Recognition of a rice thioredoxin domain by a helical minibinder

The target was the thioredoxin domain of protein disulfide isomerase-like 1-5 from rice (Oryza sativa subsp. japonica), and the binder was a helical protein of 85 residues. All structures and binding outcomes described here were computed rather than measured.

Target sequence: LLEGTLPPYFRSEPVPEEKGPIEKVVGRTFDSSVLESPQNVFLEVHAPWCVDCEAISKNVEKLAKHFNDLGQTNLKFARIDASVNEHPKLQINNYPTLLLYPAQDKSNPIKLSKKSNLKDMAKFVKEKLQ

Starting binder: NEEEEEEGETEEERERRIYEMYMRKQAREMTRHAVPRLKKMKNVKEMKKYKKKFMKELRKHGYPRSIKRLMRLVFKIMIKLKANS

Backbone model:
Amino acid sequence: LLEGTLPPYFRSEPVPEEKGPIEKVVGRTFDSSVLESPQNVFLEVHAPWCVDCEAISKNVEKLAKHFNDLGQTNLKFARIDASVNEHPKLQINNYPTLLLYPAQDKSNPIKLSKKSNLKDMAKFVKEKLQ
Amino acid sequence: NEEEEEEGETEEERERRIYEMYMRKQAREMTRHAVPRLKKMKNVKEMKKYKKKFMKELRKHGYPRSIKRLMRLVFKIMIKLKANS
């Protein structure tokens, strides 16, 4: 027989206690925080060794502030470190990756361009919320 | 020849194999990320700047020496290829 392989291993960091304008998602909370969330979820997928991730994360922070200032309560911003967190429904290996999970269709996340300026990205996100 | 033919792995052996598997996966992802970026850089000076930033992130996040050594080798090869082109 050819068996003898270990069961799949899905790495996760401990569940964080800290709260902020961008929620830290880990492997164990991906279901509850992203897929099962009643909100639209803007998810940044990053890795610590990704040199260009810092600049993109700063833009995501500005975007989060923008929607928070508008009082948008049906949109959540989140980020996940893919180097230490895995989930069977998150198969991303190019960083950074920006995904929008619509509240009404979590099975079909929309990949956003990381090259769009902040204004165009905000417009795109607002259109998808409607 | 200790007469004990234990099937499978000890817990320590299993933990080591899982760790090594994830370290190999991470090294592949780092290489897949870095190599295309290095190829697009105009000169060795840009590549060395990128290498410095990349290695700084590995040190900051406590990656094992074996991973840092492997990535230094990847950078050395890519820089040598650019210099000879």

The site on the target consisted mostly of loops. It included the stretch Pro48, Trp49, Cys50 and Val51, the helical residues Asp52 and Glu54, and the segment from Asn93 to Tyr95, along with Arg11, Ser83, Glu86 and Lys114. The binder met it with its second and third helices. Each mutant was made from, and compared with, the best design so far, called the reference. Mutations always refer to binder positions.

The first mutant combined Tyr22Ala and Tyr50Phe. Tyr22, on the second helix, had grazed target Arg11, and Tyr50, on the third, had rested against target Val51. The pair was expected to weaken binding. No reliable bound arrangement emerged, so the loss of a ring at one position could not be separated from the loss of a hydroxyl at the other.

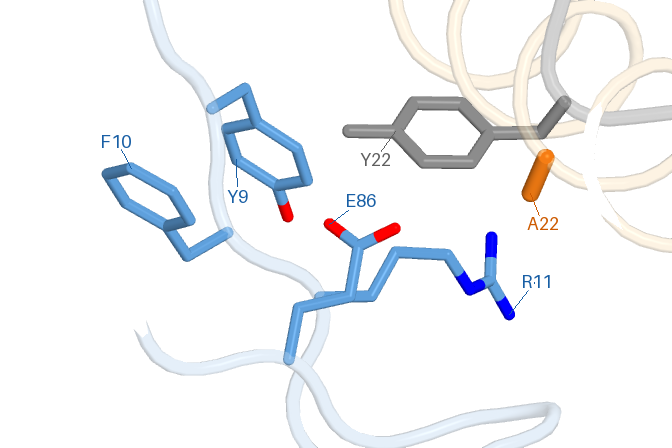
Tyr22Ala near target Tyr9, Arg11 and Glu86, with the old side chain in gray, the new one in orange and target residues in blue. Here and below, any dashes link polar atoms that lie close in one sampled model; the discussion ignores those that don't recur across predictions.

Arg32Leu replaced a second-helix residue that had lain against target Asn93. With this mutation included, the binder was predicted to track the reference closely. Leucine only brushed Asn93, which suggested that neither the charge nor the reach of arginine contributed much.

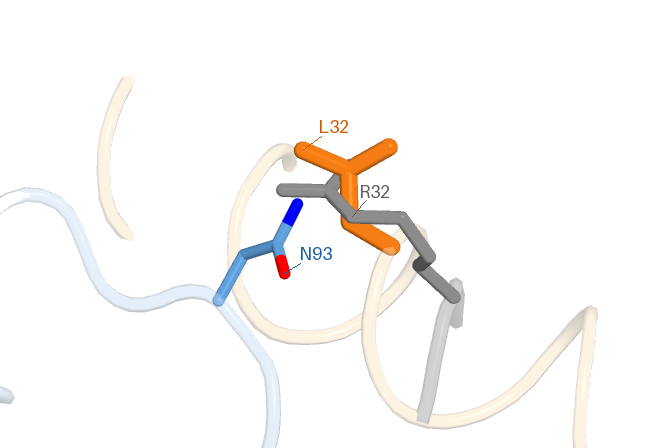
Arg32Leu beside target Asn93.

Tyr22Gln, Arg37Gln and Phe54Tyr came together. Tyr22 had grazed target Arg11. Arg37, on the second helix, had formed a salt bridge with target Asp52 and a hydrogen bond to the Tyr95 backbone, while lying near the like charge of Lys114. Phe54, on the third helix, had packed against target Trp49 and Val51. Predicted binding strength seemed level with the reference. Gln22 made no lasting contact, Gln37 hydrogen-bonded to target Asn94, and Tyr54 preserved the aromatic packing. Binder Lys60 also gained a salt bridge with target Glu54, so gains may have offset losses.

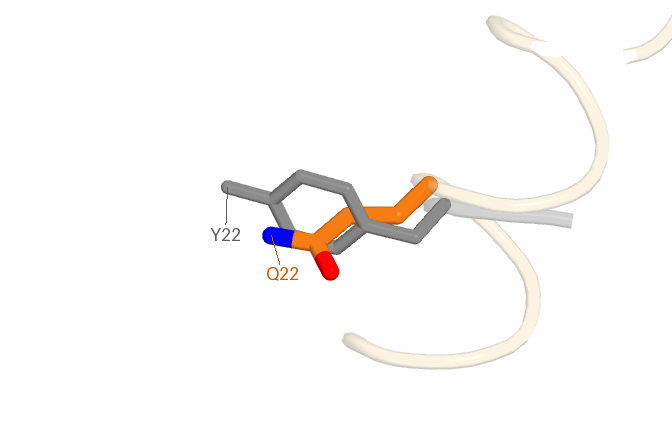
Tyr22Gln, with the old binder laid onto the new pose and no target residue near enough to draw.

Glu6Arg and Gly62Lys altered the first helix and a loop, at positions without steady target contact. On balance, computed binding was unaffected. Neither new side chain engaged the target, and positive charge added there apparently counted for little.

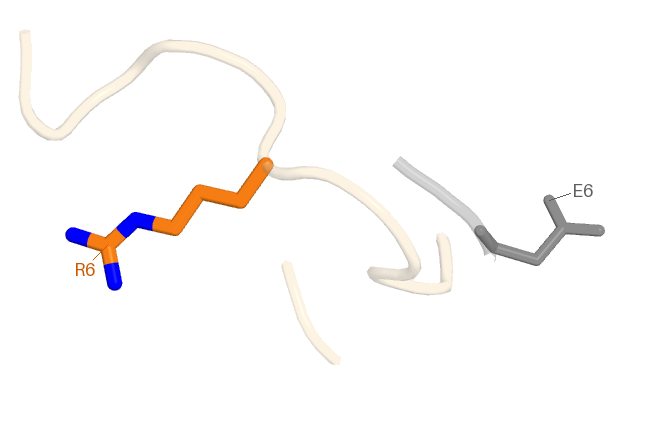
Glu6Arg, with the old binder laid onto the new pose and no target residue within drawing range.

Another mutant carried Arg17Val, Phe54Asn and Tyr63His. Arg17, on the second helix, had been clear of the target. Phe54 had covered target Trp49 and Val51, and the loop residue Tyr63 had leaned on Pro48 and Trp49. This binder was predicted to hold the target far more loosely, and it could not be placed with confidence. Smaller, more polar side chains probably suited this nonpolar patch poorly, although no single mutation could be blamed.

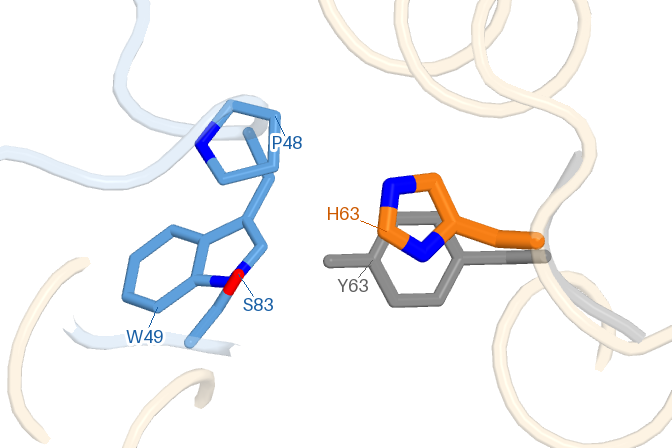
Tyr63His laid onto the earlier design's pose, with target Pro48, Trp49 and Ser83.

Met30Gln, His33Phe and Phe54Leu changed residues that had all touched target Trp49. His33, which shared the second helix with Met30, had also reached Tyr95, and Phe54 had reached Val51. Together the mutations strongly disfavored binding in the model, leaving no dependable pose. Reshaping several walls of the tryptophan's pocket at once may have spoiled the fit.

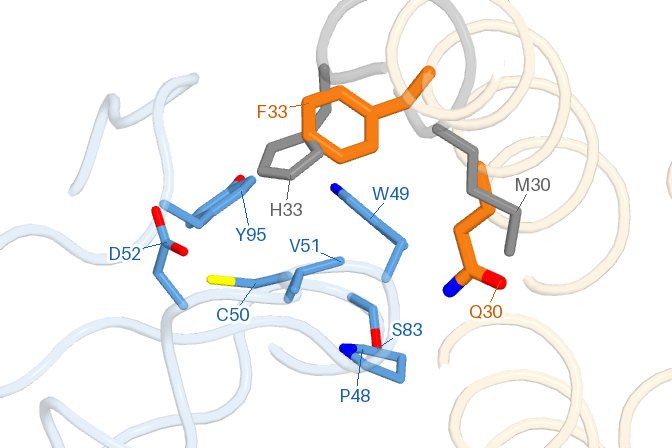
Met30Gln and His33Phe with target Trp49, Val51 and Tyr95.

Phe54Trp and Glu57Trp enlarged neighbors on the third helix. Both original residues had packed on target Trp49, and Phe54 on Val51 as well. The mutations were expected to weaken binding greatly. No convincing complex was obtained, possibly because two indole rings crowded the space needed by the target's own tryptophan.

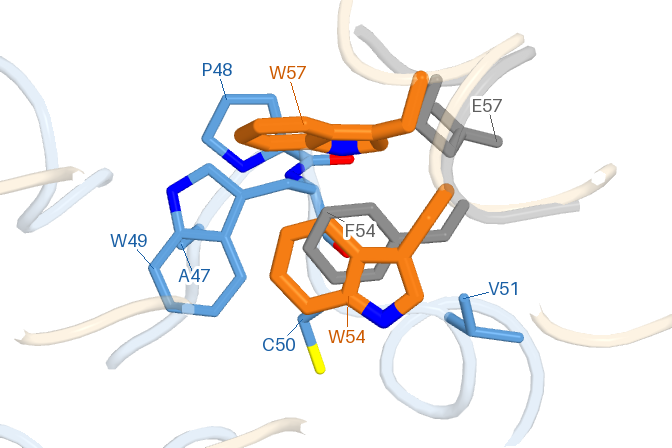
Phe54Trp and Glu57Trp laid onto the earlier design's pose, with target Pro48, Trp49, Cys50 and Val51.

Phe54Val alone replaced the ring that had spanned target Trp49 and Val51. With valine in place, the binder was predicted to fall far short of the reference, and its pose was uncertain. Hydrophobicity by itself seemed insufficient: a short, branched side chain, also less suited to a helix, presumably could not replace the broad face of the ring. This fitted the tolerance of tyrosine, and it may partly explain the mutants containing asparagine or leucine here.

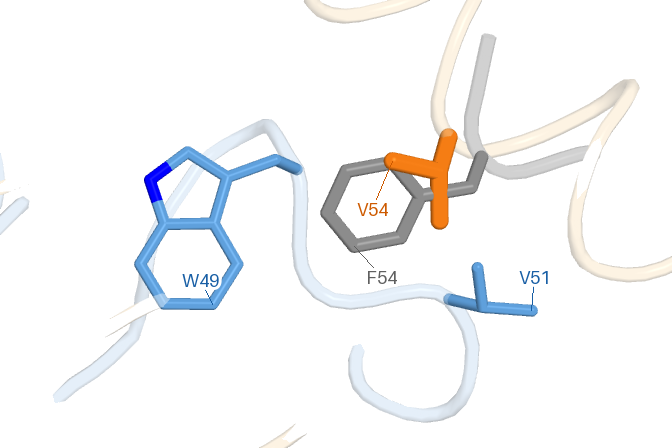
Phe54Val with target Trp49 and Val51.

Glu9Tyr, Tyr22Trp and Tyr63Ser were introduced jointly. The loop residue Glu9 had made no steady contact, Tyr22 had skimmed target Arg11, and Tyr63 had packed on target Pro48 and Trp49. Computed binding appeared far weaker than for the reference, with no trustworthy pose. Removing the ring at position 63 was a plausible cause, but so was the added bulk at 22.

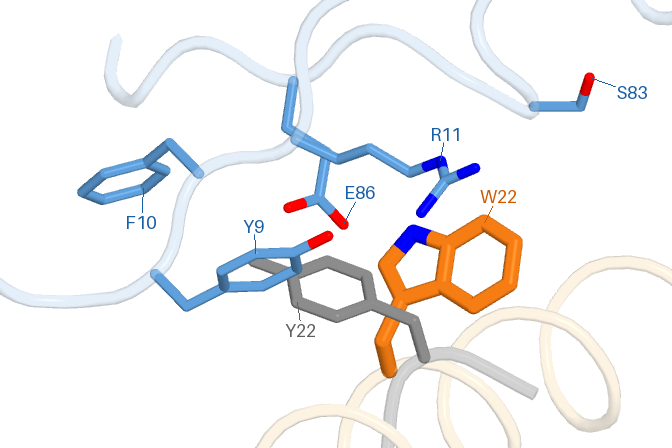
Tyr22Trp near target Tyr9, Arg11, Ser83 and Glu86.

The next mutant contained Gln26Glu, Arg37Lys and Met47Gln. Gln26, on the second helix, had lightly touched target Trp49 and Ser83. Arg37 had bound target Asp52 and the Tyr95 backbone, and Met47, on the third helix, had stayed off the target. The net prediction was improved binding, and this mutant became the reference. Glu26 hydrogen-bonded to Trp49 and packed on Ser83. Lys37 kept the Asp52 salt bridge but lost the backbone bond, while Gln47 remained unengaged. A carboxylate is a good acceptor for an indole NH, making Glu26 the likeliest contributor, though it was not tested alone.

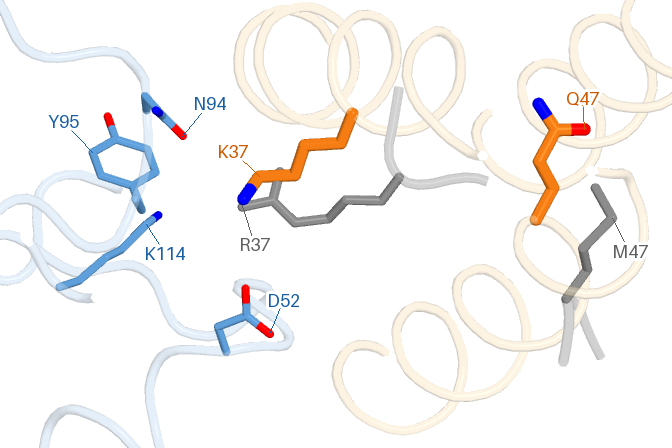
Arg37Lys and Met47Gln, with target Asp52, Asn94, Tyr95 and Lys114.

Glu29Ile changed a second-helix residue that, in the new reference, lay against target Trp49. The mutant was predicted to bind more loosely. Isoleucine packed on both Trp49 and Tyr95, so the contacts did not readily explain the loss. It could not, however, accept a hydrogen bond from Tyr95, as glutamate had in the starting design.

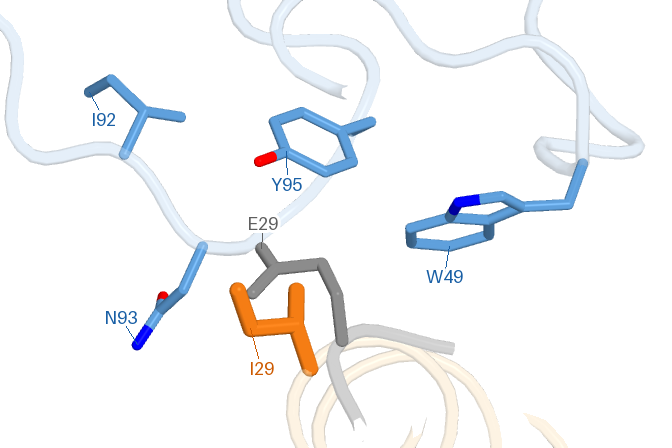
Glu29Ile with target Trp49, Asn93 and Tyr95.

Glu57Lys reversed a charge on the third helix, where glutamate had touched target Trp49 and sat close to the likewise negative target Glu54. The mutation strongly favored binding in the model and was carried into the reference. Lys57 formed a salt bridge with Glu54 and packed along Trp49, Cys50 and Val51. Lysine probably served twice over, its methylene chain covering nonpolar surface while its amino group turned repulsion into attraction.

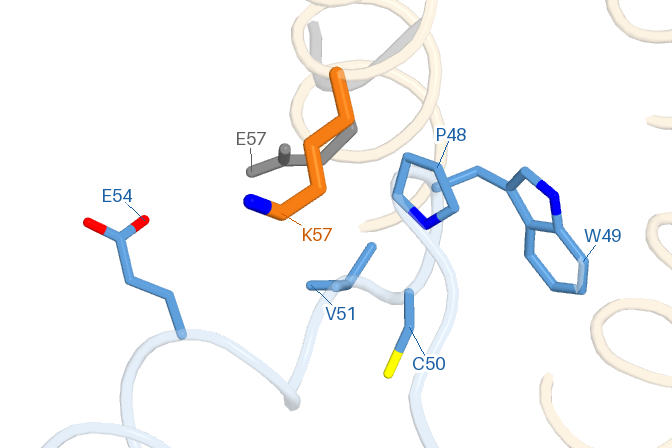
Glu57Lys with target Trp49, Cys50, Val51 and Glu54.

Tyr22Met was paired with Tyr50Phe. In this reference Tyr22 packed on target Arg11, and Tyr50 on target Val51. The pair was expected to weaken binding markedly. Met22 lost contact with the target, whereas Phe50 still met Val51. The lost Arg11 contact may have mattered, yet glutamine at 22 had been tolerated in an earlier combination. Tyr50Phe was common to this mutant and the first, so a role for its hydroxyl also remained possible, although the contacts showed none.

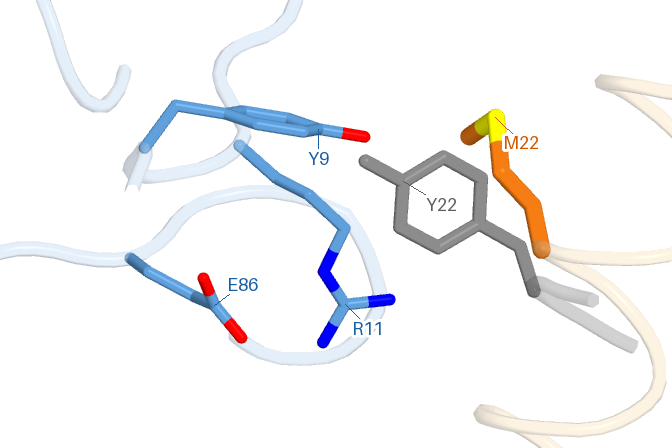
Tyr22Met near target Tyr9, Arg11 and Glu86.

His33Gln was combined with Lys37Arg, which restored the starting residue. His33 had packed on target Trp49 and Tyr95, while Lys37 by now only brushed Asn94 and Tyr95. With both included, the binder was predicted to outbind the reference, which it replaced. Gln33 lay against Trp49, Asn94 and Tyr95 and hydrogen-bonded to the Tyr95 backbone. Arg37 bonded to that backbone and to Asn94, and formed a salt bridge with Asp52, despite the nearby target Lys114. Binder Glu29 traded its Trp49 packing for a hydrogen bond to Tyr95, while Leu58 left Trp49 and Tyr63 left Pro48. The richer polar network apparently outweighed the lost packing, but the credit could not be divided between the mutations.

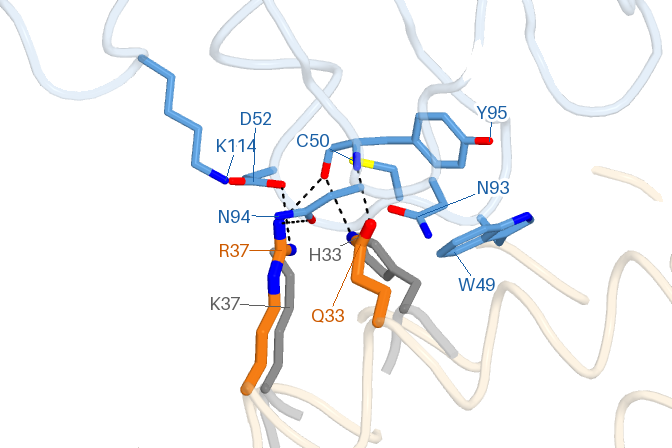
His33Gln and Lys37Arg with target Trp49, Asp52, Asn94, Tyr95 and Lys114.

Glu4Val and Arg16Gln affected the first and second helices, where neither original residue had a steady partner on the target. Predicted binding strength seemed level with the reference. The replacements also stayed out of the interface, which presumably accounted for the lack of effect.

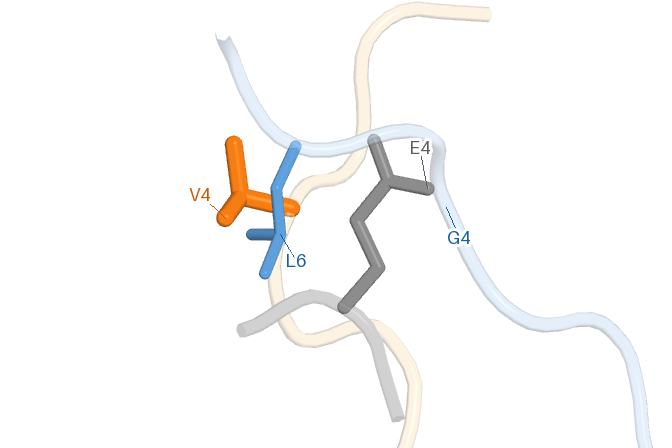
Glu4Val with target Gly4 and Leu6.

Arg16Gln, Glu29Ile and Gly62Lys were then combined. Of the original residues, only Glu29 had engaged the target, through its hydrogen bond to Tyr95. The overall prediction was much poorer binding. Ile29 packed on target Trp49 and Tyr95, but the binder shifted and Arg37 lost its bonds to Asn94 and the Tyr95 backbone. New packing of binder Ile18, Tyr19 and Tyr22 on target Tyr9, Arg11 and Glu86, respectively, did not compensate. The other two mutations had each appeared in neutral mutants and still made no contact, so Glu29Ile was the probable cause.

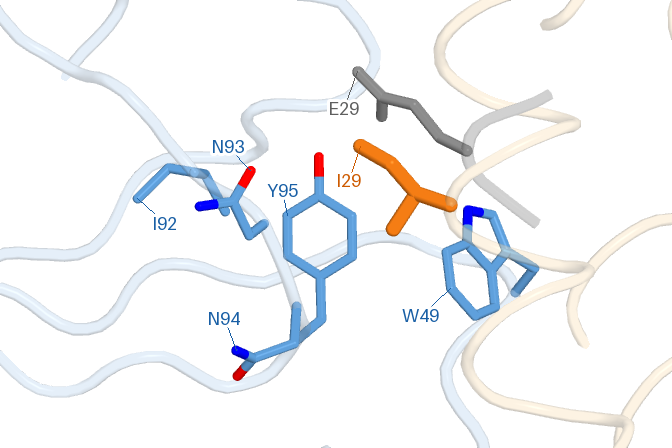
Glu29Ile with target Trp49, Asn93, Asn94 and Tyr95.

Glu2Ala accompanied His61Gln. Glu2, on the first helix, had been away from the target, and His61, on the third, had rested on target Pro48. This mutant was predicted to bind less tightly than the reference. Ala2 made no contact, Gln61 still touched Pro48, and binder Tyr63 gained packing on target Trp49. The contacts gave no clear explanation, though a flat imidazole may have matched the proline ring better than a flexible amide did.

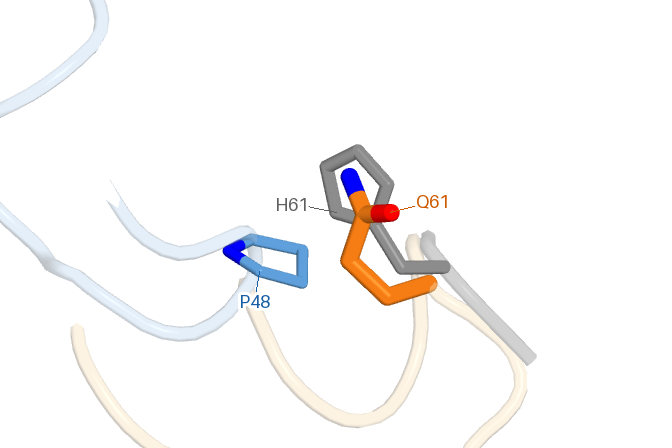
His61Gln beside target Pro48.

The best design overall differed from the start by Gln26Glu, His33Gln, Met47Gln and Glu57Lys, with arginine restored at position 37. It was predicted to bind far better than the starting binder, through a confidently modelled interface.

Final binder: NEEEEEEGETEEERERRIYEMYMRKEAREMTRQAVPRLKKMKNVKEQKKYKKKFMKKLRKHGYPRSIKRLMRLVFKIMIKLKANS

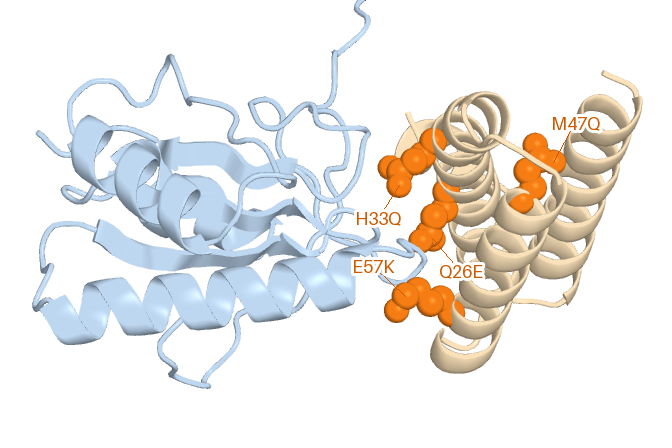
The whole final complex, with the target in pale blue, the binder in pale orange and side chains that differ from the start as orange spheres.

The predictions favored a binder that enclosed target Trp49 and Val51 with close packing and surrounded them with matched polar groups. Position 54 called for a ring the size of phenylalanine or tyrosine, supported by Met30 on Trp49 and by Tyr50 and Lys53 on Val51. Position 57 favored a long, positive side chain that could cross this patch and reach target Glu54. Along the second helix, the preferred set was Glu26 bonding to Trp49, Glu29 and Gln33 bonding to Tyr95, and Arg37 linking Asp52, Asn94 and the Tyr95 backbone. At the margins, the favored design kept Tyr22 on target Arg11, Lys25 paired with Glu86, and His61 on Pro48.

The clearest features to avoid, by the same predictions, were a small side chain at binder position 54, an acid at 57, and isoleucine in place of the hydrogen-bond acceptor at 29. Paired tryptophans at 54 and 57 were also disfavored, as were the combinations that replaced Tyr50 or Tyr63. Changes confined to position 32, or to residues clear of the target, made little predicted difference.